Student: The target is a gluconate 2-dehydrogenase subunit 3 family protein from Rothia, possibly just one domain of it.
Target sequence: MAIFKLAISENPTIRPEKRLLGELYENLEFYDDYDPKDLRASFIEACNLVCAEILPVGNSELTIQGYGLEWKEYRKYLDNIFPEILDAISDLKNNKPTKLVFYDVGSERAIKFFQGGNGSTSNSVYSKCYSLKSDKDIGVDEVIGRNNLIYQLISLVGTFVKFSESYYPSVYADFLYPYLREYDLGAVIEGAETEAMGSWGVK
Starting minibinder, 76 residues: MTKKEEALEDLEEAWETLRRAVKYYARDNGEDDDGDDDDVVFGVPRRVRKKPDRDSRRVTNYYRSFLRRARRVARA

Structure prediction before any mutation:
Amino acid sequence: MAIFKLAISENPTIRPEKRLLGELYENLEFYDDYDPKDLRASFIEACNLVCAEILPVGNSELTIQGYGLEWKEYRKYLDNIFPEILDAISDLKNNKPTKLVFYDVGSERAIKFFQGGNGSTSNSVYSKCYSLKSDKDIGVDEVIGRNNLIYQLISLVGTFVKFSESYYPSVYADFLYPYLREYDLGAVIEGAETEAMGSWGVK
Amino acid sequence: MTKKEEALEDLEEAWETLRRAVKYYARDNGEDDDGDDDDVVFGVPRRVRKKPDRDSRRVTNYYRSFLRRARRVARA
């Protein structure tokens, strides 16, 4: 069964926000094609810098399981995958095919998510792994409950959001939130958690 | 290992990863790569970096990861 989970330590060893902001502004000024009106570009840079703070051993645990495959060393590439997860959530909510792609050395895989052939229901997501290196399907195909998959991915993002808001409030407010608010994440996460006694997990 | 040596190793891995990302993108998307060097930065065509589809945006993220690591080496 496919599992996607992020856990962050309650006592992470991370840099002060001032240091992270300094690097963020310096990096954005360095890019010759940076457009300050492009909320995605600034979000990606901020997201990658925050992810880099949680990657060290003891700060977080990224879990990827399933497909009859061994998943090693993916924690060090969270900064490359995290933006992908946001796009995947959006696609899944709209019943569109999507994927998570790992170009990194030693991985070189894609996890593909799609509904089956014509007339497939929206309750299940078919999922397969593909080796970019051998250009072939690998492992064992999986069928995942659509709402379960969306919940896992939203929960992963929610862990990142709570961490960012707590430890990097200015980065969150200025660079992460403006982009994230365009996704239907806050309402689902906050609504479900705020109405914790309610039976709905997704609006 | 020194801070500079660690940064150089990270940069080398990021470069190799970016090179693979571009290769796999081109294979999977059937892009017509005209090879206009005027629009290429560190082996990444401008068209790939500016396209709106999800695959090209993914490659752009790896390109920016490479640039970030290059800056860390320069600061070391």
């Amino acid at each position: 069964m496919a599992i996607f989970k992020l856990a962050i330590s309650e006592n992470p060893t991370i840099r002060p926000e001032k240091r992270l902001l300094g690097e963020l502004y310096e990096n954005l000024e360095f890019y010759d094609d940076y457009d300050p009106k492009d909320l995605r570009a600034s979000f990606i840079e901020a997201c990658n810098l925050v992810c880099a703070e949680i990657l060290p051993v003891g700060n977080s645990e990224l879990t990827i399981q399933g497909y009859g495959l061994e998943w090693k060393e993916y924690r060090k590439y969270l900064d490359n995958i995290f933006p992908e997860i946001l796009d995947a959530i959006s696609d899944l909510k709209n019943n569109k095919p999507t994927k998570l792609v790992f170009y990194d050395v030693g991985s070189e895989r894609a996890i593909k998510f799609f509904q089956g052939g014509n007339g497939s229901t929206s309750n299940s997501v078919y999922s397969k792994c593909y080796s970019l290196k051998s250009d072939k399907d690998i492992g064992v195909d999986e069928v995942i409950g659509r709402n379960n998959l969306i919940y896992q991915l939203i929960s992963l993002v929610g862990t990142f959001v709570k961490f960012s808001e707590s430890y990097y409030p200015s980065v969150y407010a200025d660079f992460l939130y403006p982009y994230l608010r365009e996704y239907d994440l806050g309402a689902v996460i906050e609504g479900a958690e705020t109405e914790a006694m309610g039976s709905w997990g997704v609006k | 290992m020194t801070k500079k040596e660690e940064a150089l190793e990270d940069l080398e891995e990021a470069w190799e990863t970016l090179r693979r990302a571009v290769k796999y993108y081109a294979r999977d998307n059937g892009e017509d790569d005209d090879g206009d060097d005027d629009d290429v930065v560190f082996g990444v065509p401008r068209r790939v970096r500016k396209k709106p589809d999800r695959d090209s945006r993914r490659v752009t993220n790896y390109y920016r990861s490479f640039l970030r690591r290059a800056r860390r080496v320069a600061r070391a």
What is the site like?

Tutor: It is a largely helical surface with adjoining strands and loops. Acidic target residues such as Glu26, Asp87, Asp91 and Glu108 lie among nonpolar and aromatic ones such as Leu49, Tyr103 and Leu132. The binder meets it mainly with its first and third helices. All structures and binding outcomes here are computed by a model, not measured.

Student: The starting design is our baseline. How does the first trial, R54L+R69Q, fare?

Tutor: It is strongly disfavored by the calculation. In the baseline's third helix, Arg54 forms a salt bridge with the target's Asp91, and Arg69 with the target's Asp79. With both charges removed, the model cannot place the binder reliably. Either mutation could be responsible.

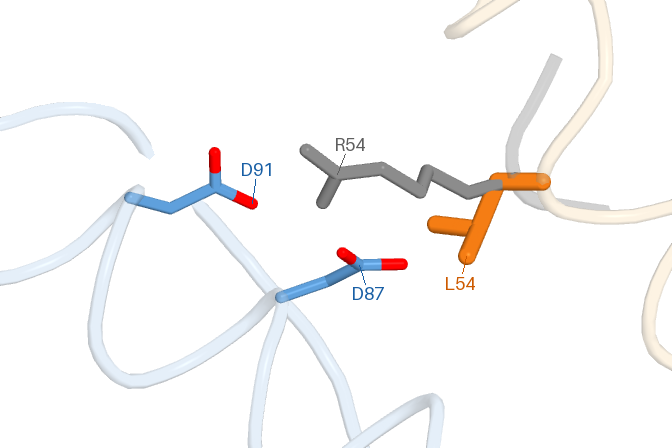
R54L near Asp87 and Asp91, with the old side chain gray, the new one orange and target residues blue. Here and below, any dashes link polar atoms that lie close in one sampled model; the description keeps to bonds found in a majority of the models.

Student: What about Y25N, in the first helix?

Tutor: It ranks lower. Both side chains only graze the target's Tyr103, but the neighboring binder residue Tyr24 loses its hold on the target's Glu108. The ring at 25 may help position this stretch of helix.

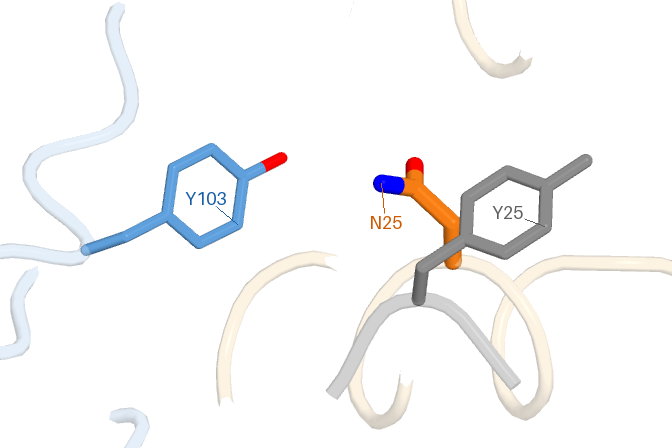
Y25N beside the target's Tyr103.

Student: And K51S, in a loop?

Tutor: That is favored by the calculation and becomes the baseline. Neither lysine nor serine keeps a steady contact with the target, and binder Arg27 even loses its salt bridge to the target's Asp135. The contacts don't explain the gain.

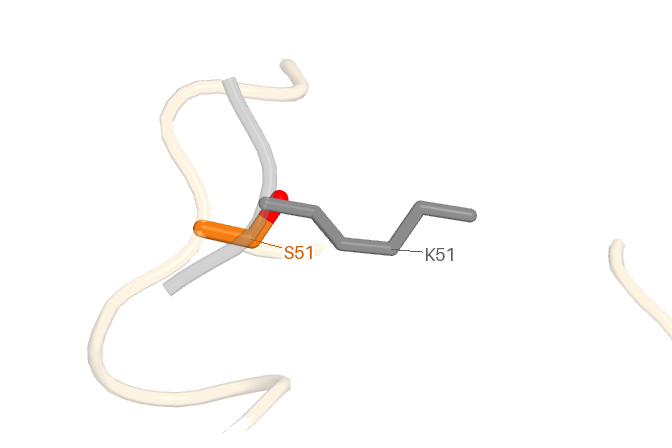
K51S, with no target residue near enough to draw.

Student: With Ser51 carried forward, what does T17V do?

Tutor: It ranks about level, so the baseline stays. Thr17, in the first helix, rests against the target's Tyr103 and Asp104. Valine, similar in shape but without the hydroxyl, rests against Tyr77 and Tyr103 instead. The hydroxyl appears dispensable.

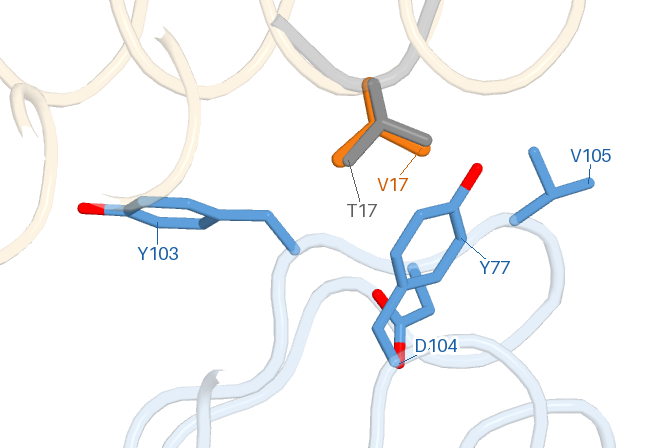
T17V among the target's Tyr77, Tyr103, Asp104 and Val105.

Student: How about V40A?

Tutor: It is computed to be neutral and is not kept. This binder loop position has no lasting contact with the target as either valine or alanine.

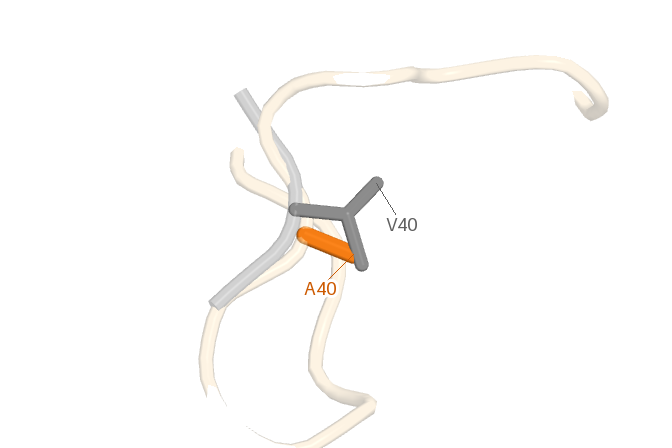
V40A, with no target residue close enough to show.

Student: What happens with Y24K?

Tutor: The design is less likely to bind, by the model. Binder Tyr24 lies against the target's Tyr103, Glu108 and Leu132, and hydrogen-bonds to Glu108. Lysine keeps only the Tyr103 contact and forms no salt bridge with Glu108. A positive charge seems a poor substitute for a broad ring with a well-placed hydroxyl.

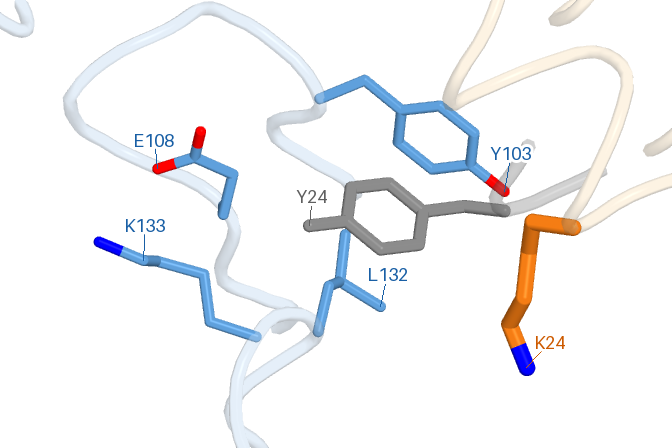
Y24K with the target's Tyr103, Glu108, Leu132 and Lys133.

Student: Back at position 17, what about T17A?

Tutor: The ranking is essentially unchanged, and Thr17 stays. Alanine hardly reaches the target's Tyr103 and Asp104, which threonine packs against. Together with the valine result, this suggests that the packing contributes little.

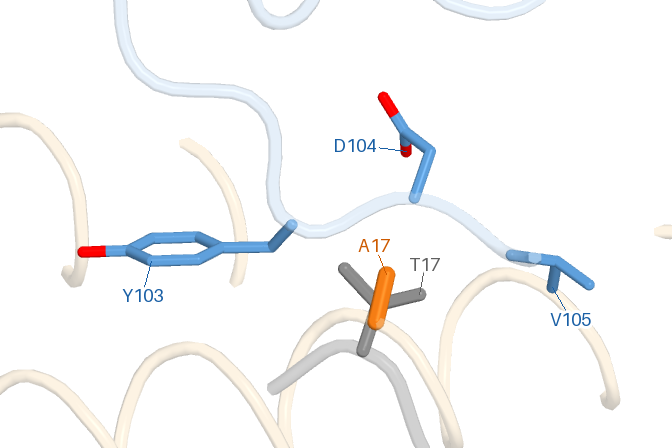
T17A near the target's Tyr103, Asp104 and Val105.

Student: How does E13H+S65I do?

Tutor: The pair is computed to be unfavorable. In the first helix, Glu13 has a salt bridge to the target's Lys76 and a hydrogen bond to Tyr77, whereas histidine merely rests against Lys76 and Asp104. In the third helix, isoleucine presses on the target's Asn80, which serine only brushed. The lost charge pair or the bulk beside a polar residue could each be the cost.

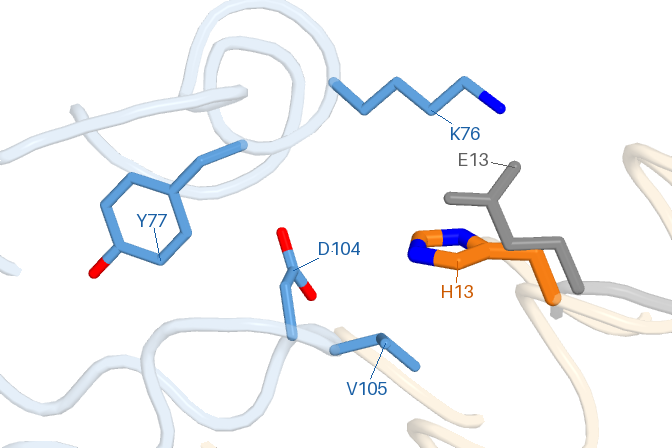
E13H with the target's Lys76, Tyr77, Asp104 and Val105.

Student: And Y25I+R64N?

Tutor: It ranks below the baseline. Ile25 gains packing on the target's Tyr103. In the third helix, Asn64 retains arginine's contact with the target's Tyr31 but, being shorter and neutral, loses the salt bridge to Asp33. The binder also shifts position, and the mutations' effects cannot be separated.

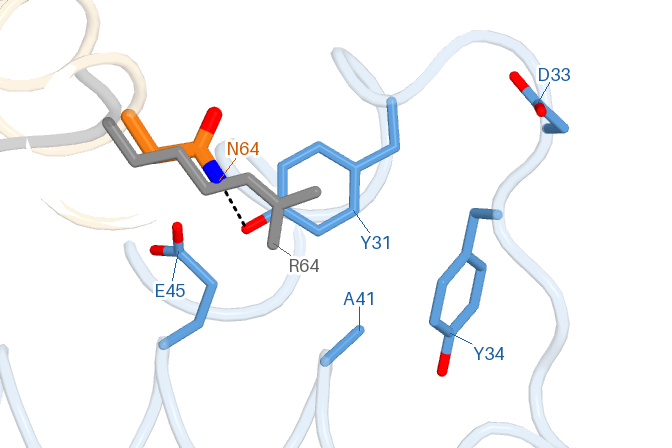
R64N among the target's Tyr31, Asp33, Tyr34, Ala41 and Glu45.

Student: What does R54N do by itself?

Tutor: It makes binding far less likely, by the model. In this baseline, Arg54 forms salt bridges with the target's Asp87 and Asp91. Asparagine makes no stable contact, and the binder shifts. This single mutation suggests that arginine's reach and charge anchor the third helix.

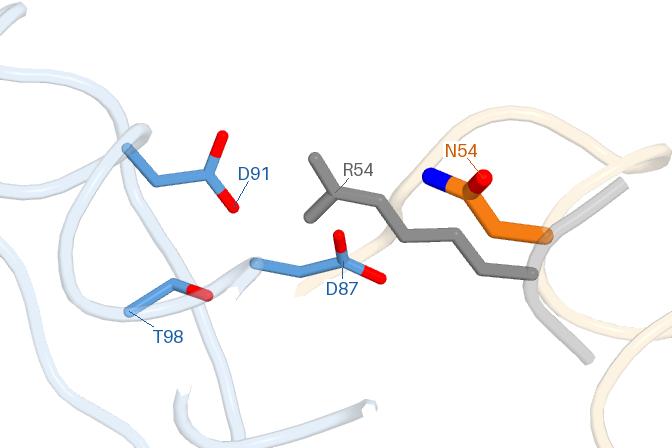
R54N near the target's Asp87, Asp91 and Thr98.

Student: What about Y24L+R27K, both in the first helix?

Tutor: The calculation disfavors it. Leu24 preserves packing on the target's Tyr103 and Leu132 but cannot hydrogen-bond to Glu108. Lys27 trades arginine's hydrogen bond to the target's Leu132 backbone for a salt bridge with Asp135. Either lost bond may matter, and the new charge pair does not appear to compensate.

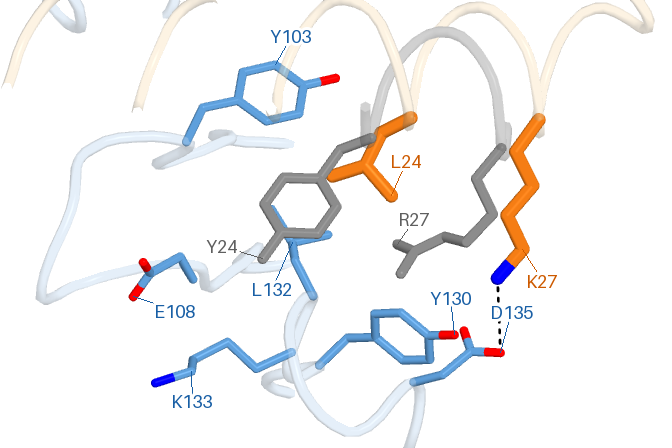
Y24L+R27K with the target's Tyr103, Glu108, Tyr130, Leu132, Lys133 and Asp135.

Student: And R27E alone?

Tutor: It ranks lower. Arginine can donate a hydrogen bond to the backbone of the target's Leu132, while glutamate cannot and finds no steady partner. A negative charge may also sit poorly near the target's Asp135.

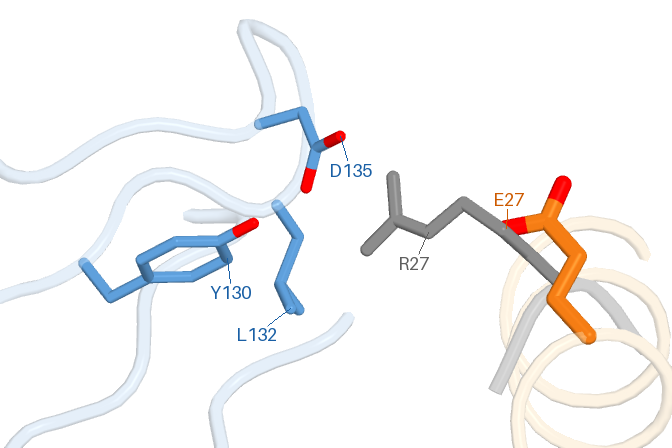
R27E near the target's Tyr130, Leu132 and Asp135.

Student: How does R54E fare?

Tutor: It is computed to be highly unfavorable. Arginine's salt bridges to the target's Asp87 and Asp91 give way to a negative charge beside Asp91, and the binder moves. Repulsion may contribute, but neutral asparagine also ranks far lower, so losing arginine is probably the main cost.

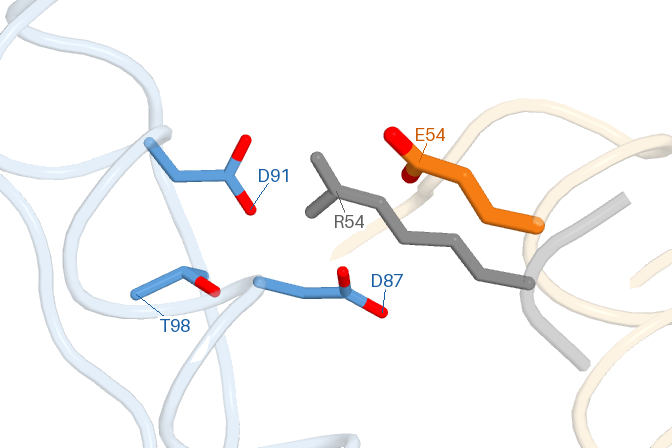
R54E beside the target's Asp87, Asp91 and Thr98.

Student: What about R57K+R68Y, in the third helix?

Tutor: This ranks far higher and becomes the baseline. Like the arginine it replaces, Lys57 lies against the target's positive Arg40, but it adds a backbone hydrogen bond there and a salt bridge to Asp87. Tyr68 gives up arginine's salt bridge to the target's Glu45 and packs on Leu49 as well as Asn48, a surface that plausibly suits a ring. Binder Tyr63 also gains a hydrogen bond to the target's Asp33. Neither mutation can be credited alone.

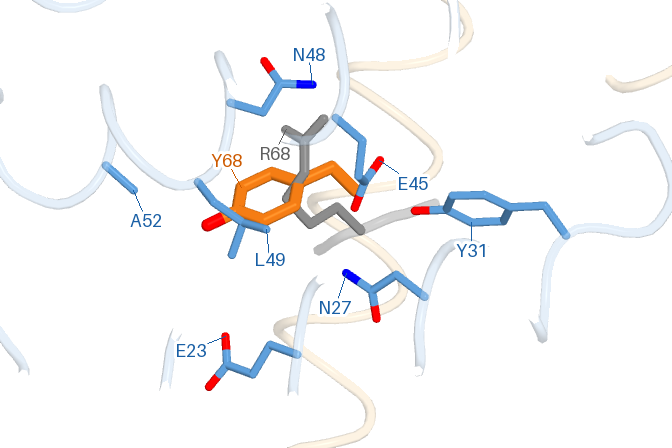
R68Y among the target's Glu23, Asn27, Tyr31, Glu45, Asn48, Leu49 and Ala52.

Student: From that baseline, what does L8E+Y68R do?

Tutor: The calculation strongly disfavors it. Position 8, in the first helix, has no steady target contact before or after. Arg68 keeps the packing on the target's Asn48 and Leu49 and adds salt bridges to Glu45 and Asp79, yet binder Lys57 loses its bonds to Arg40 and Asp87. Tyr68 may support that arrangement, but Glu8 could also disturb the binder's fold, so tyrosine's role is not isolated.

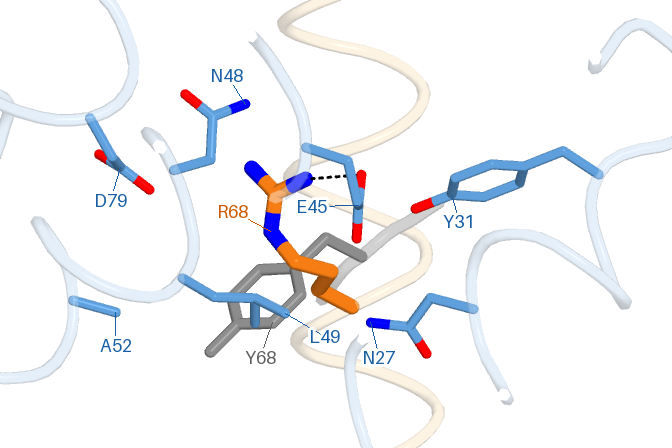
Y68R with the target's Asn27, Tyr31, Glu45, Asn48, Leu49, Ala52 and Asp79.

Student: And R58Q?

Tutor: It is neither favored nor disfavored, so Arg58 stays. Both side chains reach from the third helix to pack on the target's Glu84, Val101 and Tyr103. Glutamine replaces the Glu84 salt bridge with hydrogen bonds to Glu84 and Tyr103, and removes a positive charge near the target's Lys99. These changes may cancel out.

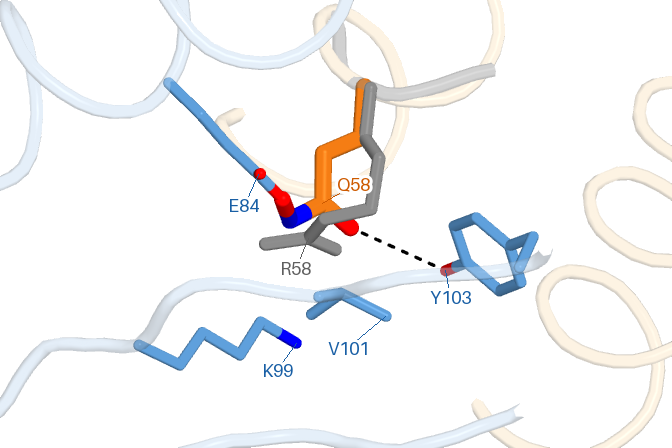
R58Q with the target's Glu84, Lys99, Val101 and Tyr103.

Student: How about L67F?

Tutor: By the model, it is less likely to bind. Leu67, in the third helix, sits against the target's Tyr31, while phenylalanine meets Phe30 instead. Binder Tyr63 loses the target's Asp33, and Lys57 loses its backbone hydrogen bond to the target's Arg40. The larger ring may disturb how the helix sits.

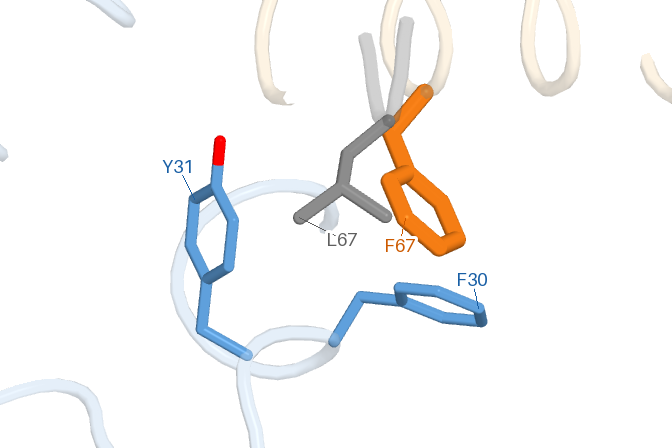
L67F beside the target's Phe30 and Tyr31.

Student: What happens with E13A?

Tutor: It is computed to be unfavorable. Binder Glu13 pairs with the target's Lys76, whereas alanine only skims Tyr77. Histidine also lacked that salt bridge in its lower-ranking trial, which fits a preference for an acid here.

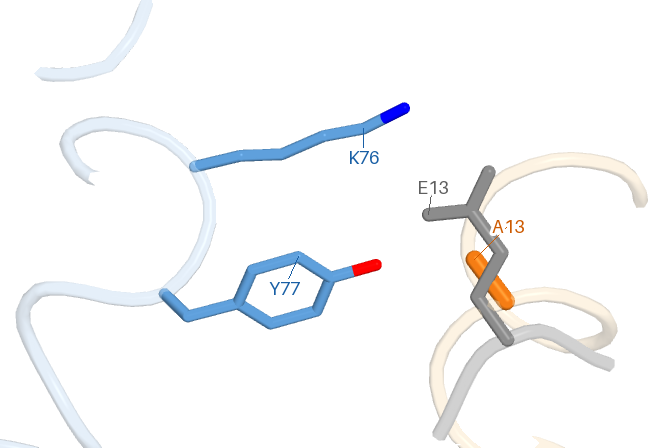
E13A near the target's Lys76 and Tyr77.

Student: Which design is best overall?

Tutor: The one carrying K51S+R57K+R68Y. It ranks far higher than the start, and its interface is predicted with confidence.
Final sequence: MTKKEEALEDLEEAWETLRRAVKYYARDNGEDDDGDDDDVVFGVPRRVRKSPDRDSKRVTNYYRSFLYRARRVARA

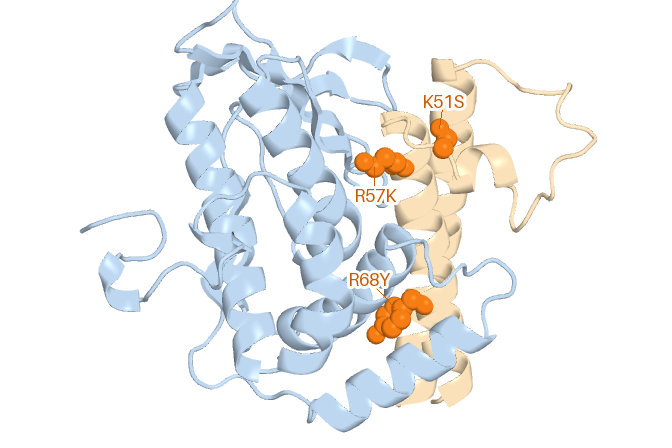
The final complex, with the target pale blue, the binder pale orange and side chains that differ from the start as orange spheres.

Student: So what does this target want from a binder?

Tutor: The predictions most clearly favor arginine at binder position 54, facing the target's Asp87 and Asp91. Elsewhere on the third helix, they favor Lys57 and Tyr68 together, the lysine reaching Asp87 and the ring lying on Asn48 and Leu49, along with leucine at 67 against Tyr31. Binder Arg64 and Arg69 also pair with target acids, though neither is tested alone.

On the first helix, they favor an acid at 13 for the target's Lys76, tyrosine at 24 for its Tyr103, Glu108 and Leu132, and arginine at 27 for the Leu132 backbone. Tyr25 and Ser51 are preferred despite little or no direct contact, while binder positions 17, 40 and 58 tolerate the replacements tried.

The predictions argue against neutral or acidic replacements at 54, an acid at 27, a bulky ring at 67, and giving up Glu13 or the tyrosines at 24 and 25. Although the site is acidic, extra salt bridges do not reliably raise the ranking, so charge seems to help only where it also fits.